Substitutions in a minibinder against a bacterial DUF7684 domain-containing protein

The target was a bacterial DUF7684 domain-containing protein, modelled with this sequence: MKPRKVIIATDKEYSDEYEYILDDLFKRKIDLFCAWGKYCGQWDTAMDLFITDPKRMDEEHHITTTCHNDEPFDDVLNMAELWFSEKRGNEVEIIKL

The starting binder was a 78-residue minibinder: NNYTKEELEEKAKEIVELQLMARKKYKEKVEKGEDSDKALELYYELKEILEKYVRGELENYDKAMERLDEIKEEIEKL

In silico complex, binder last:
């Protein structure tokens, strides 16, 4: 079973070649998408735009997105693990690009 | 951190529910060809509040909580 909490850890700029990652996570109905790295704001914005597009919007499910460029990774991992841990568990998938 | 784990999760759930309401209003406005900017602005304000709340970076908890009540009313009036 794949985690519903995901950190994308990358120094790459977001581009449309990575849309398949967002689409997979969206279809999995994850709860949390944390972007960590140099261009985390781009990744955060990309997921927000992906899920708010009226053509694809899931009105009953939200993906919370956060971005982190000034924090140690371990702090981000700890935050993600604690996110709704009683209801969602504390498993976090890390996607490194 | 000024919050217990349970308090954090309960308030985060409330903020996410408001974001769902704002997104639904945004979609309805877009489908009707109406001005949807306000709904999206409220959605992003909620996102900022949630991010600061989760990170323990809110400067004034009481003010932020009052703002959530105001945002709920604004969404409902759209």
């Amino acid at each position: 079973m794949k985690p519903r909490k995901v950190i994308i850890a990358t120094d790459k700029e977001y581009s449309d070649e990575y849309e398949y990652i967002l689409d997979d996570l969206f279809k999995r109905k994850i709860d949390l998408f944390c972007a960590w790295g140099k261009y985390c704001g781009q990744w955060d914005t990309a997921m927000d735009l992906f899920i708010t597009d009226p053509k694809r919007m899931d009105e009953e499910h939200h993906i919370t997105t956060t971005c982190h460029n000034d924090e140690p990774f371990d702090d981000v991992l700890n935050m993600a693990e604690l996110w709704f841990s009683e209801k969602r568990g504390n498993e976090v998938e890390i996607i490194k690009l | 951190n000024n919050y217990t784990k349970e308090e954090l999760e309960e308030k985060a759930k409330e903020i996410v529910e408001l974001q769902l309401m704002a997104r639904k209003k945004y979609k309805e406005k877009v489908e009707k060809g109406e001005d949807s900017d306000k709904a999206l602005e409220l959605y992003y304000e909620l996102k900022e509040i949630l991010e600061k709340y989760v990170r323990g970076e809110l400067e004034n908890y009481d003010k932020a909580m009052e703002r959530l009540d105001e945002i709920k009313e604004e969404i409902e009036k759209l």

Nothing was measured in a lab, and every structure and outcome here came from computational prediction.

In the first trial, with K47->L, the binder was predicted to hold the target far less firmly. K47, on the binder's second helix, had formed a salt bridge with target D44, rested against D48 and hydrogen-bonded to the backbone and side chain of T65. Leucine offers neither a charge nor a side-chain hydrogen bond donor, which probably mattered beside these acidic residues. The variant could not be placed reliably on the target, and the starting design remained the parent sequence.

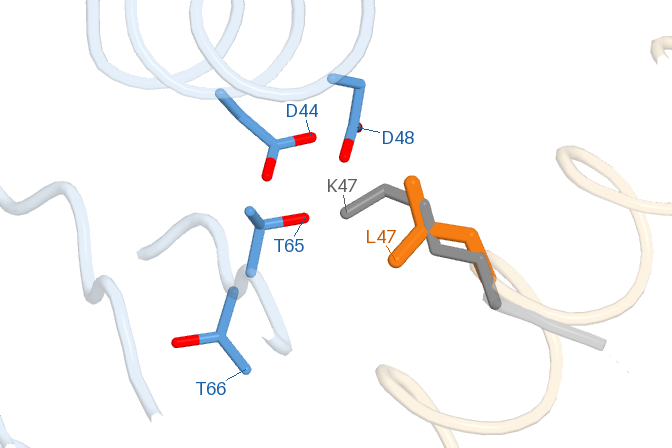
K47->L is shown with the old side chain in gray, the new one in orange and target residues D44, D48, T65 and T66 in blue. These views use one predicted model apiece and draw its polar contacts as dashes; the discussion ignores those that don't recur across predictions.

Against the target, K24->R made for an essentially unchanged binder in the second trial's prediction. K24, on the binder's first helix, had only grazed target E59. Arginine lay against E59, hydrogen-bonded to its backbone and formed a salt bridge with target E60. Charge pairs on a protein surface compete with water, which may explain why the added contacts brought no clear benefit. The substitution was not kept.

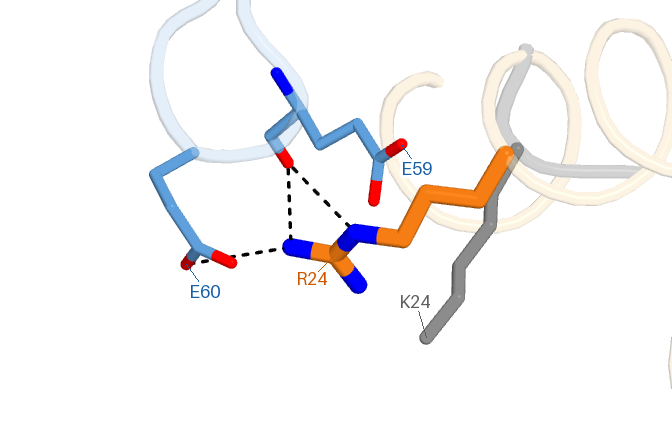
K24->R is shown beside target E59 and E60.

In the third trial, Y26->M, compared with the parent sequence, was predicted to reduce affinity for the target. The tyrosine, on the binder's first helix, had packed against P54 in a target loop. Methionine met target T52 instead, and binder K27 also lost touch with P54. Aromatic rings sit well against proline, so the flexible methionine was plausibly a poor replacement for that flat surface. Y26 stayed.

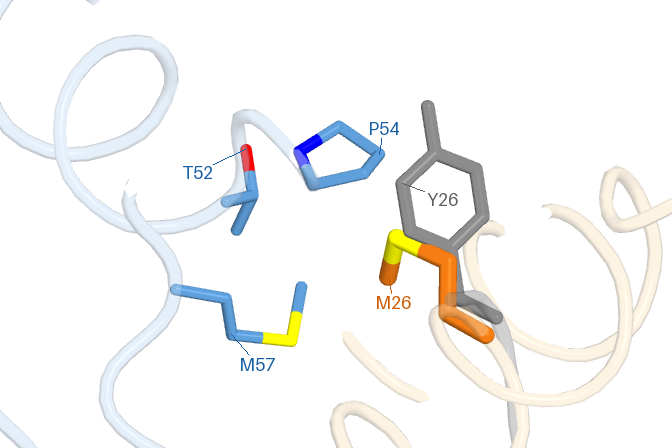
Y26->M is shown with target T52, P54 and M57.

If E51->F were engineered into this binder, the fourth trial predicted, the target would find it much the same partner. E51, on the binder's second helix, had touched target T66 while sitting near the like charge of D44. Phenylalanine kept the T66 contact and removed that repulsion, but binder K47 lost its hydrogen bond to the target's T65 backbone. The gain and loss may have cancelled, and E51 was retained.

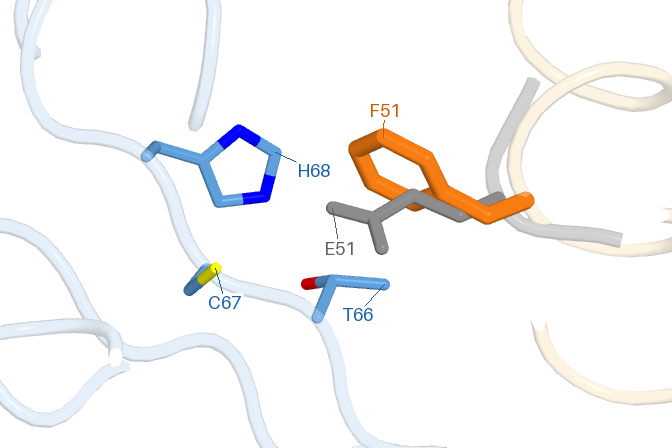
E51->F is shown near target T66, C67 and H68.

With K47->W, in the fifth trial, the modelled binder held the target far less firmly. No dependable arrangement of the complex emerged, so the tryptophan's contacts could not be read. A large aromatic side chain had now fared as poorly as leucine, suggesting that bulk could not replace the lysine's charged tip, which paired with target D44 and bonded to T65. The parent sequence kept K47.

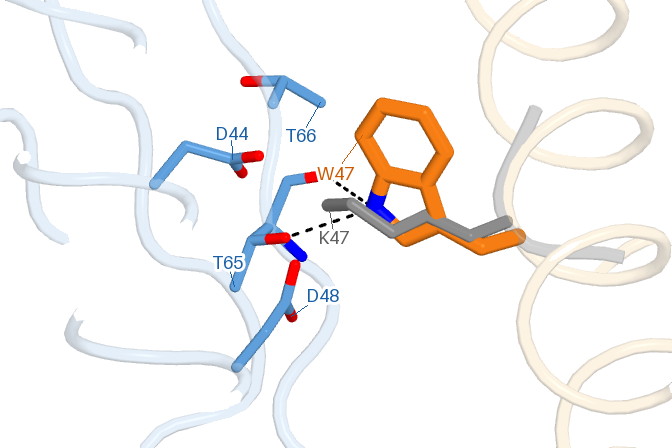
K47->W is shown with target D44, D48, T65 and T66.

In the sixth trial, R23->L made for a binder of about the same predicted strength. R23, on the binder's first helix, had hydrogen-bonded to the target backbone at I51, D58 and H61 and leaned on T52 and M57. Leucine gave up the hydrogen bonds but preserved the packing. Nearby, binder Y26 gained contact with target M57, while binder Q19 lost its hydrogen bond to target H62. The arginine's polar bonds thus seemed replaceable, though the substitution was not adopted in this trial.

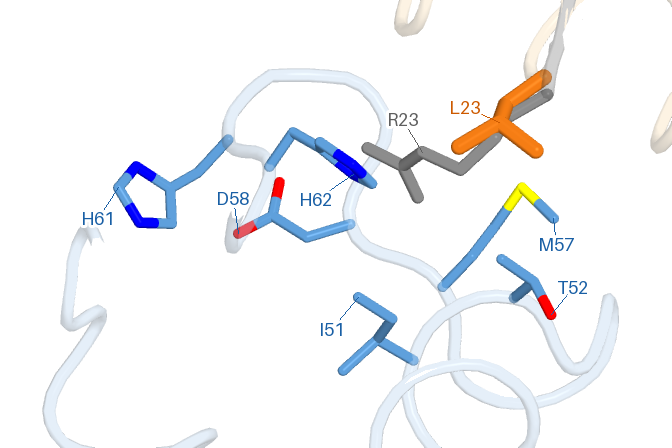
R23->L is shown among target I51, T52, M57, D58, H61 and H62.

The seventh trial combined Q19->Y and Y43->H, which were predicted to reduce affinity sharply compared with the parent sequence. Binder Q19, on the first helix, had hydrogen-bonded to target H62. Binder Y43, on the second, had hydrogen-bonded to target D48 and nestled against D48, T52 and H62. The variant had no trustworthy placement on the target. A bulkier residue at 19 might have crowded the site, and a shorter one at 43 might have fallen short of its partners, but neither was tested alone. Both were dropped.

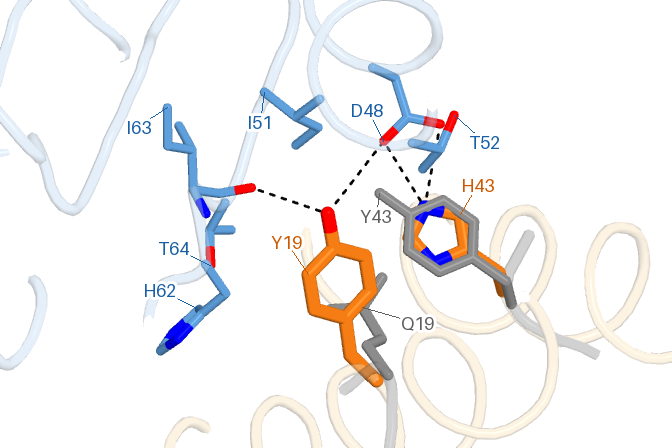
Q19->Y and Y43->H are shown with target D48, I51, T52, H62, I63 and T64.

If E9->L were introduced, according to the eighth trial's prediction, the target would find the binder about as tight a partner as before. E9, early in the binder's first helix, had touched target F84 and hydrogen-bonded to the S85 backbone, close to the negative charge of E86. Leucine lay against target L82 and W83 instead. Exchanging a polar bond for different nonpolar packing appeared to be an even trade, and E9 stayed.

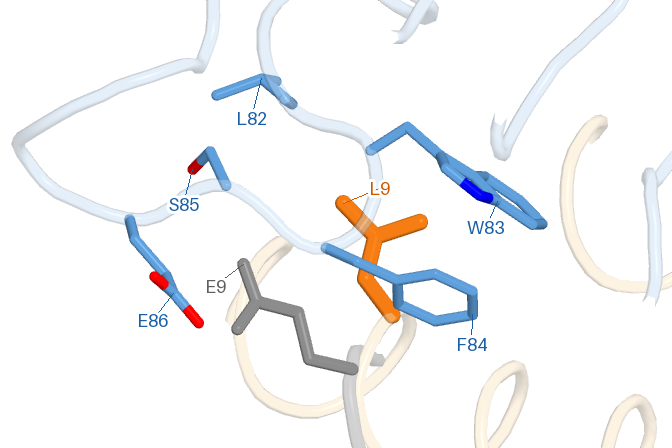
E9->L is shown beside target L82, W83, F84, S85 and E86.

With Y26->K, in the ninth trial, the binder was predicted to hold the target less firmly. Lysine hydrogen-bonded to the backbone of target T52 but gave up the tyrosine's packing against P54. Binder L20 also slipped from target H61 and H62 toward E59. Both methionine and lysine had now left the proline and fared worse, supporting the inference that the ring's fit there mattered. Y26 was again retained.

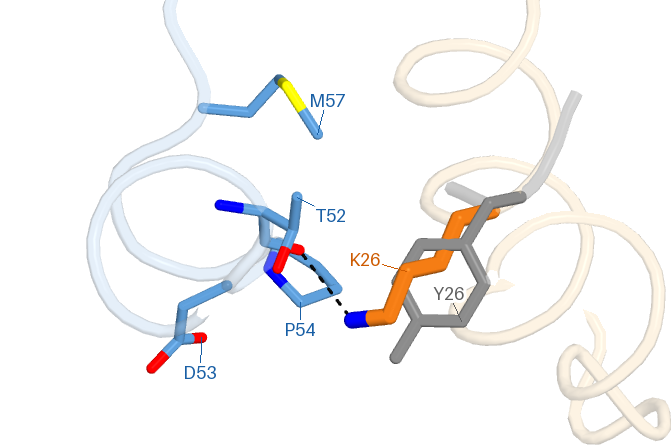
Y26->K is shown with target T52, D53, P54 and M57.

Against the target, Y53->L made for a better binder in the tenth trial's prediction. Neither the tyrosine nor the leucine, on the binder's second helix, touched the target consistently, so the contacts did not explain the result. An effect on how the binder's own helices settled together was one possibility. The variant with L53 became the parent sequence.

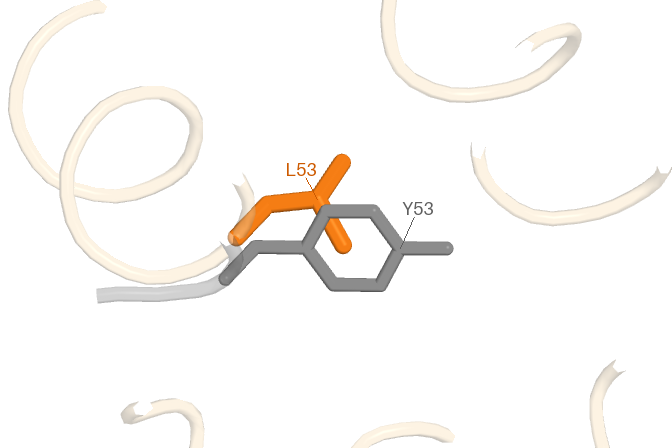
Y53->L is shown with no target residue close enough to be drawn.

In the eleventh trial, E10->Q and V54->M together were predicted to enhance affinity over that new parent sequence. Binder position 10, on the first helix, had no lasting target contact before or after. On the second helix, binder V54 had rested against target M79 and W83, and the longer methionine kept these while reaching T66. Binder K47 gained a salt bridge to target D48, whereas binder E51 lost its contacts with target T66 and C67. Fuller coverage of a largely nonpolar patch was a plausible cause, but the substitutions were not separated. Both were carried forward.

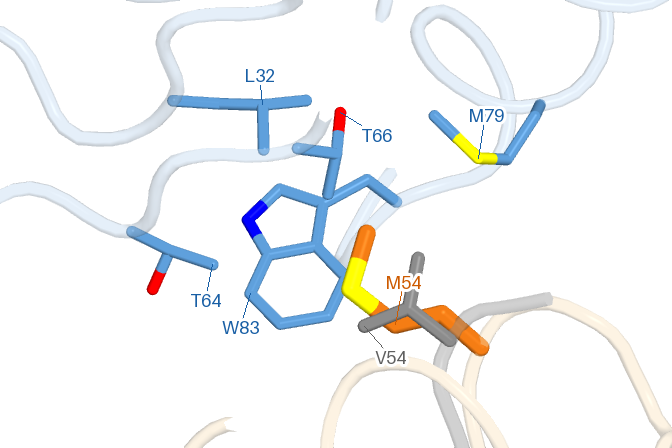
V54->M is shown with target L32, T64, T66, M79 and W83.

If R23->H were built into this binder, the twelfth trial predicted, the target would find it a far looser partner. Histidine still touched target T52 and M57 and hydrogen-bonded to the backbone at I51 and now T52, but it lacked the arginine's bonds to D58 and H61. Leucine had shed those same bonds without penalty, so their loss alone could not explain the drop. The rigid, polar ring may have fitted poorly. Histidine was not kept.

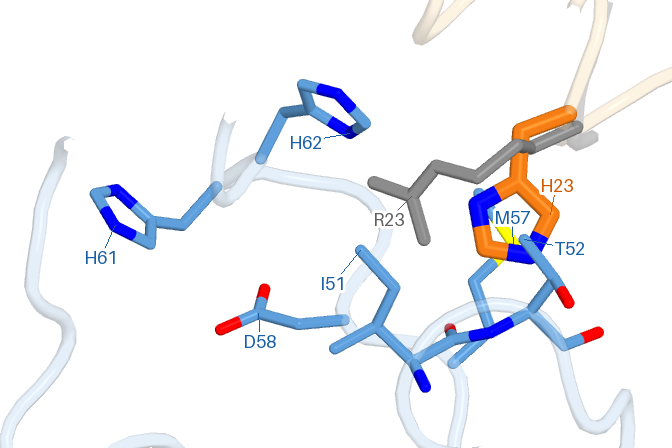
R23->H is shown among target I51, T52, M57, D58, H61 and H62.

With L50->I, in the thirteenth trial, the modelled binder held the target about as firmly. L50, on the binder's second helix, had contacted target T64 and W83, while isoleucine touched only W83. Meanwhile, binder K47 picked up a hydrogen bond to the target's T65 backbone, and binder E51 regained target T66. The site seemed to tolerate a differently branched hydrophobic residue of equal size. L50 stayed.

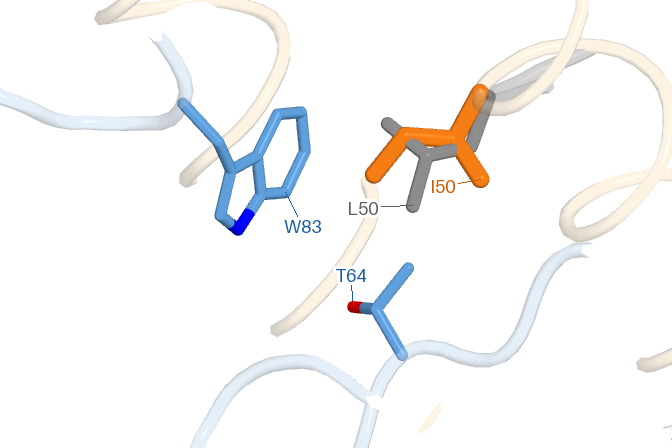
L50->I is shown beside target T64 and W83.

In the fourteenth trial, R23->I made for a far worse predicted binder. Isoleucine lost the arginine's hydrogen bonds to the target backbone and its contact with T52, keeping only M57. Isoleucine branches right next to the main chain, which may have given it an unsuitable shape here. Since histidine had touched T52 and still fared badly, that contact alone was evidently not enough. The parent sequence was left as it was.

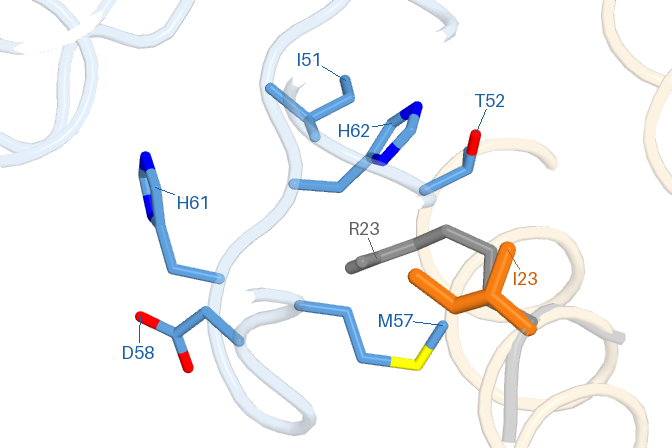
R23->I is shown among target I51, T52, M57, D58, H61 and H62.

The fifteenth trial repeated R23->L, which, compared with the parent sequence now carrying Q10, L53 and M54, was predicted to enhance affinity. Leucine again packed against target T52 and M57 without the arginine's hydrogen bonds, and binder Y26 again gained M57. Earlier in the helix, binder V16 moved from target H62 to F84, binder E9 and A12 left F84, and binder K5 bonded to the target's L82 backbone. The same substitution had been neutral before, so its value apparently depended on the surrounding sequence. L23 was carried forward.

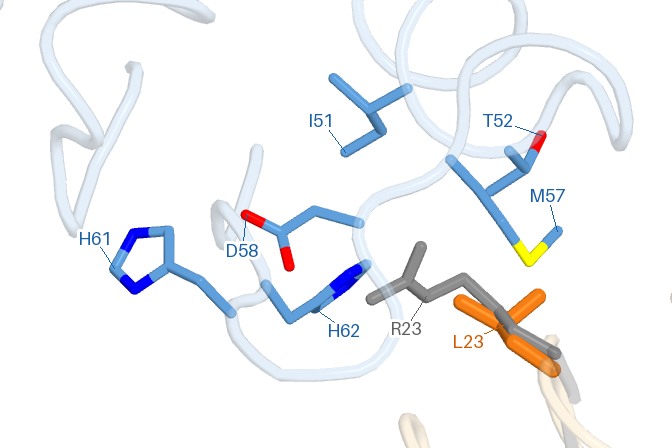
R23->L is shown with target I51, T52, M57, D58, H61 and H62.

If L50->S and E51->W were both engineered in, the sixteenth trial predicted, the target would find the binder a looser partner. The small, polar serine only brushed target T64, where leucine had packed, and tryptophan kept the glutamate's contact with target T66. Binder K5, A12 and V16 lost their respective contacts with target L82, W83 and F84. Because isoleucine at 50 and phenylalanine at 51 had each been tolerated, lost hydrophobic bulk at 50 was a reasonable suspect, though the larger tryptophan could also have contributed. Neither was kept.

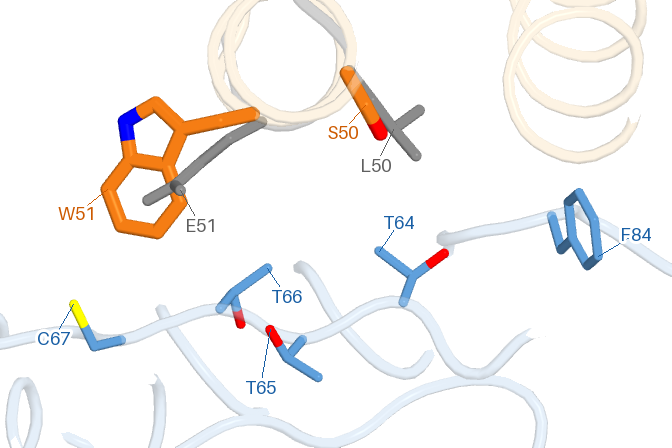
L50->S and E51->W are shown with target T64, T65, T66, C67 and F84.

The best design came from the fifteenth trial, carried E10->Q, R23->L, Y53->L and V54->M, and was predicted to bind far better than the start. Its sequence was: NNYTKEELEQKAKEIVELQLMALKKYKEKVEKGEDSDKALELYYELKEILEKLMRGELENYDKAMERLDEIKEEIEKL

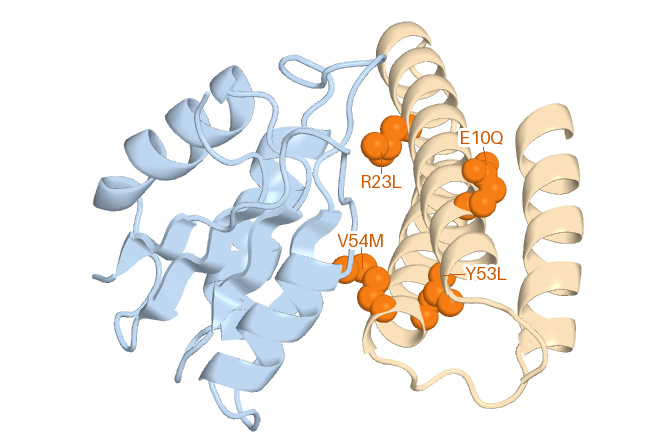
The final complex is shown with the target in pale blue, the binder in pale orange and the side chains that differ from the start as orange spheres.

The predictions favored a binder with a polar center flanked by nonpolar packing. At the center, they favored lysine at binder position 47, pairing with target D44 and bonding to T65, while leucine and tryptophan were very costly there. Binder Y43 lay against target D48, T52 and H62, with binder Q19 and L20 also meeting H62. Q19 and Y43 were best left in place, although they were tested only as a pair.

On one flank, the predictions favored tyrosine at binder position 26 against target P54, over methionine or lysine. At binder position 23 they favored leucine against target T52 and M57 once the other retained substitutions were present. Arginine was workable there, and histidine and isoleucine were the residues to avoid.

On the other flank, the favored design set binder L50 against target T64, binder L53 against target W83, and binder M54 against target L32, M79, W83 and F84. This suggested keeping those positions hydrophobic, though M54 was only ever introduced alongside Q10. Adding a salt bridge at binder position 24, or removing a like charge at 9 or 51, brought no clear predicted gain.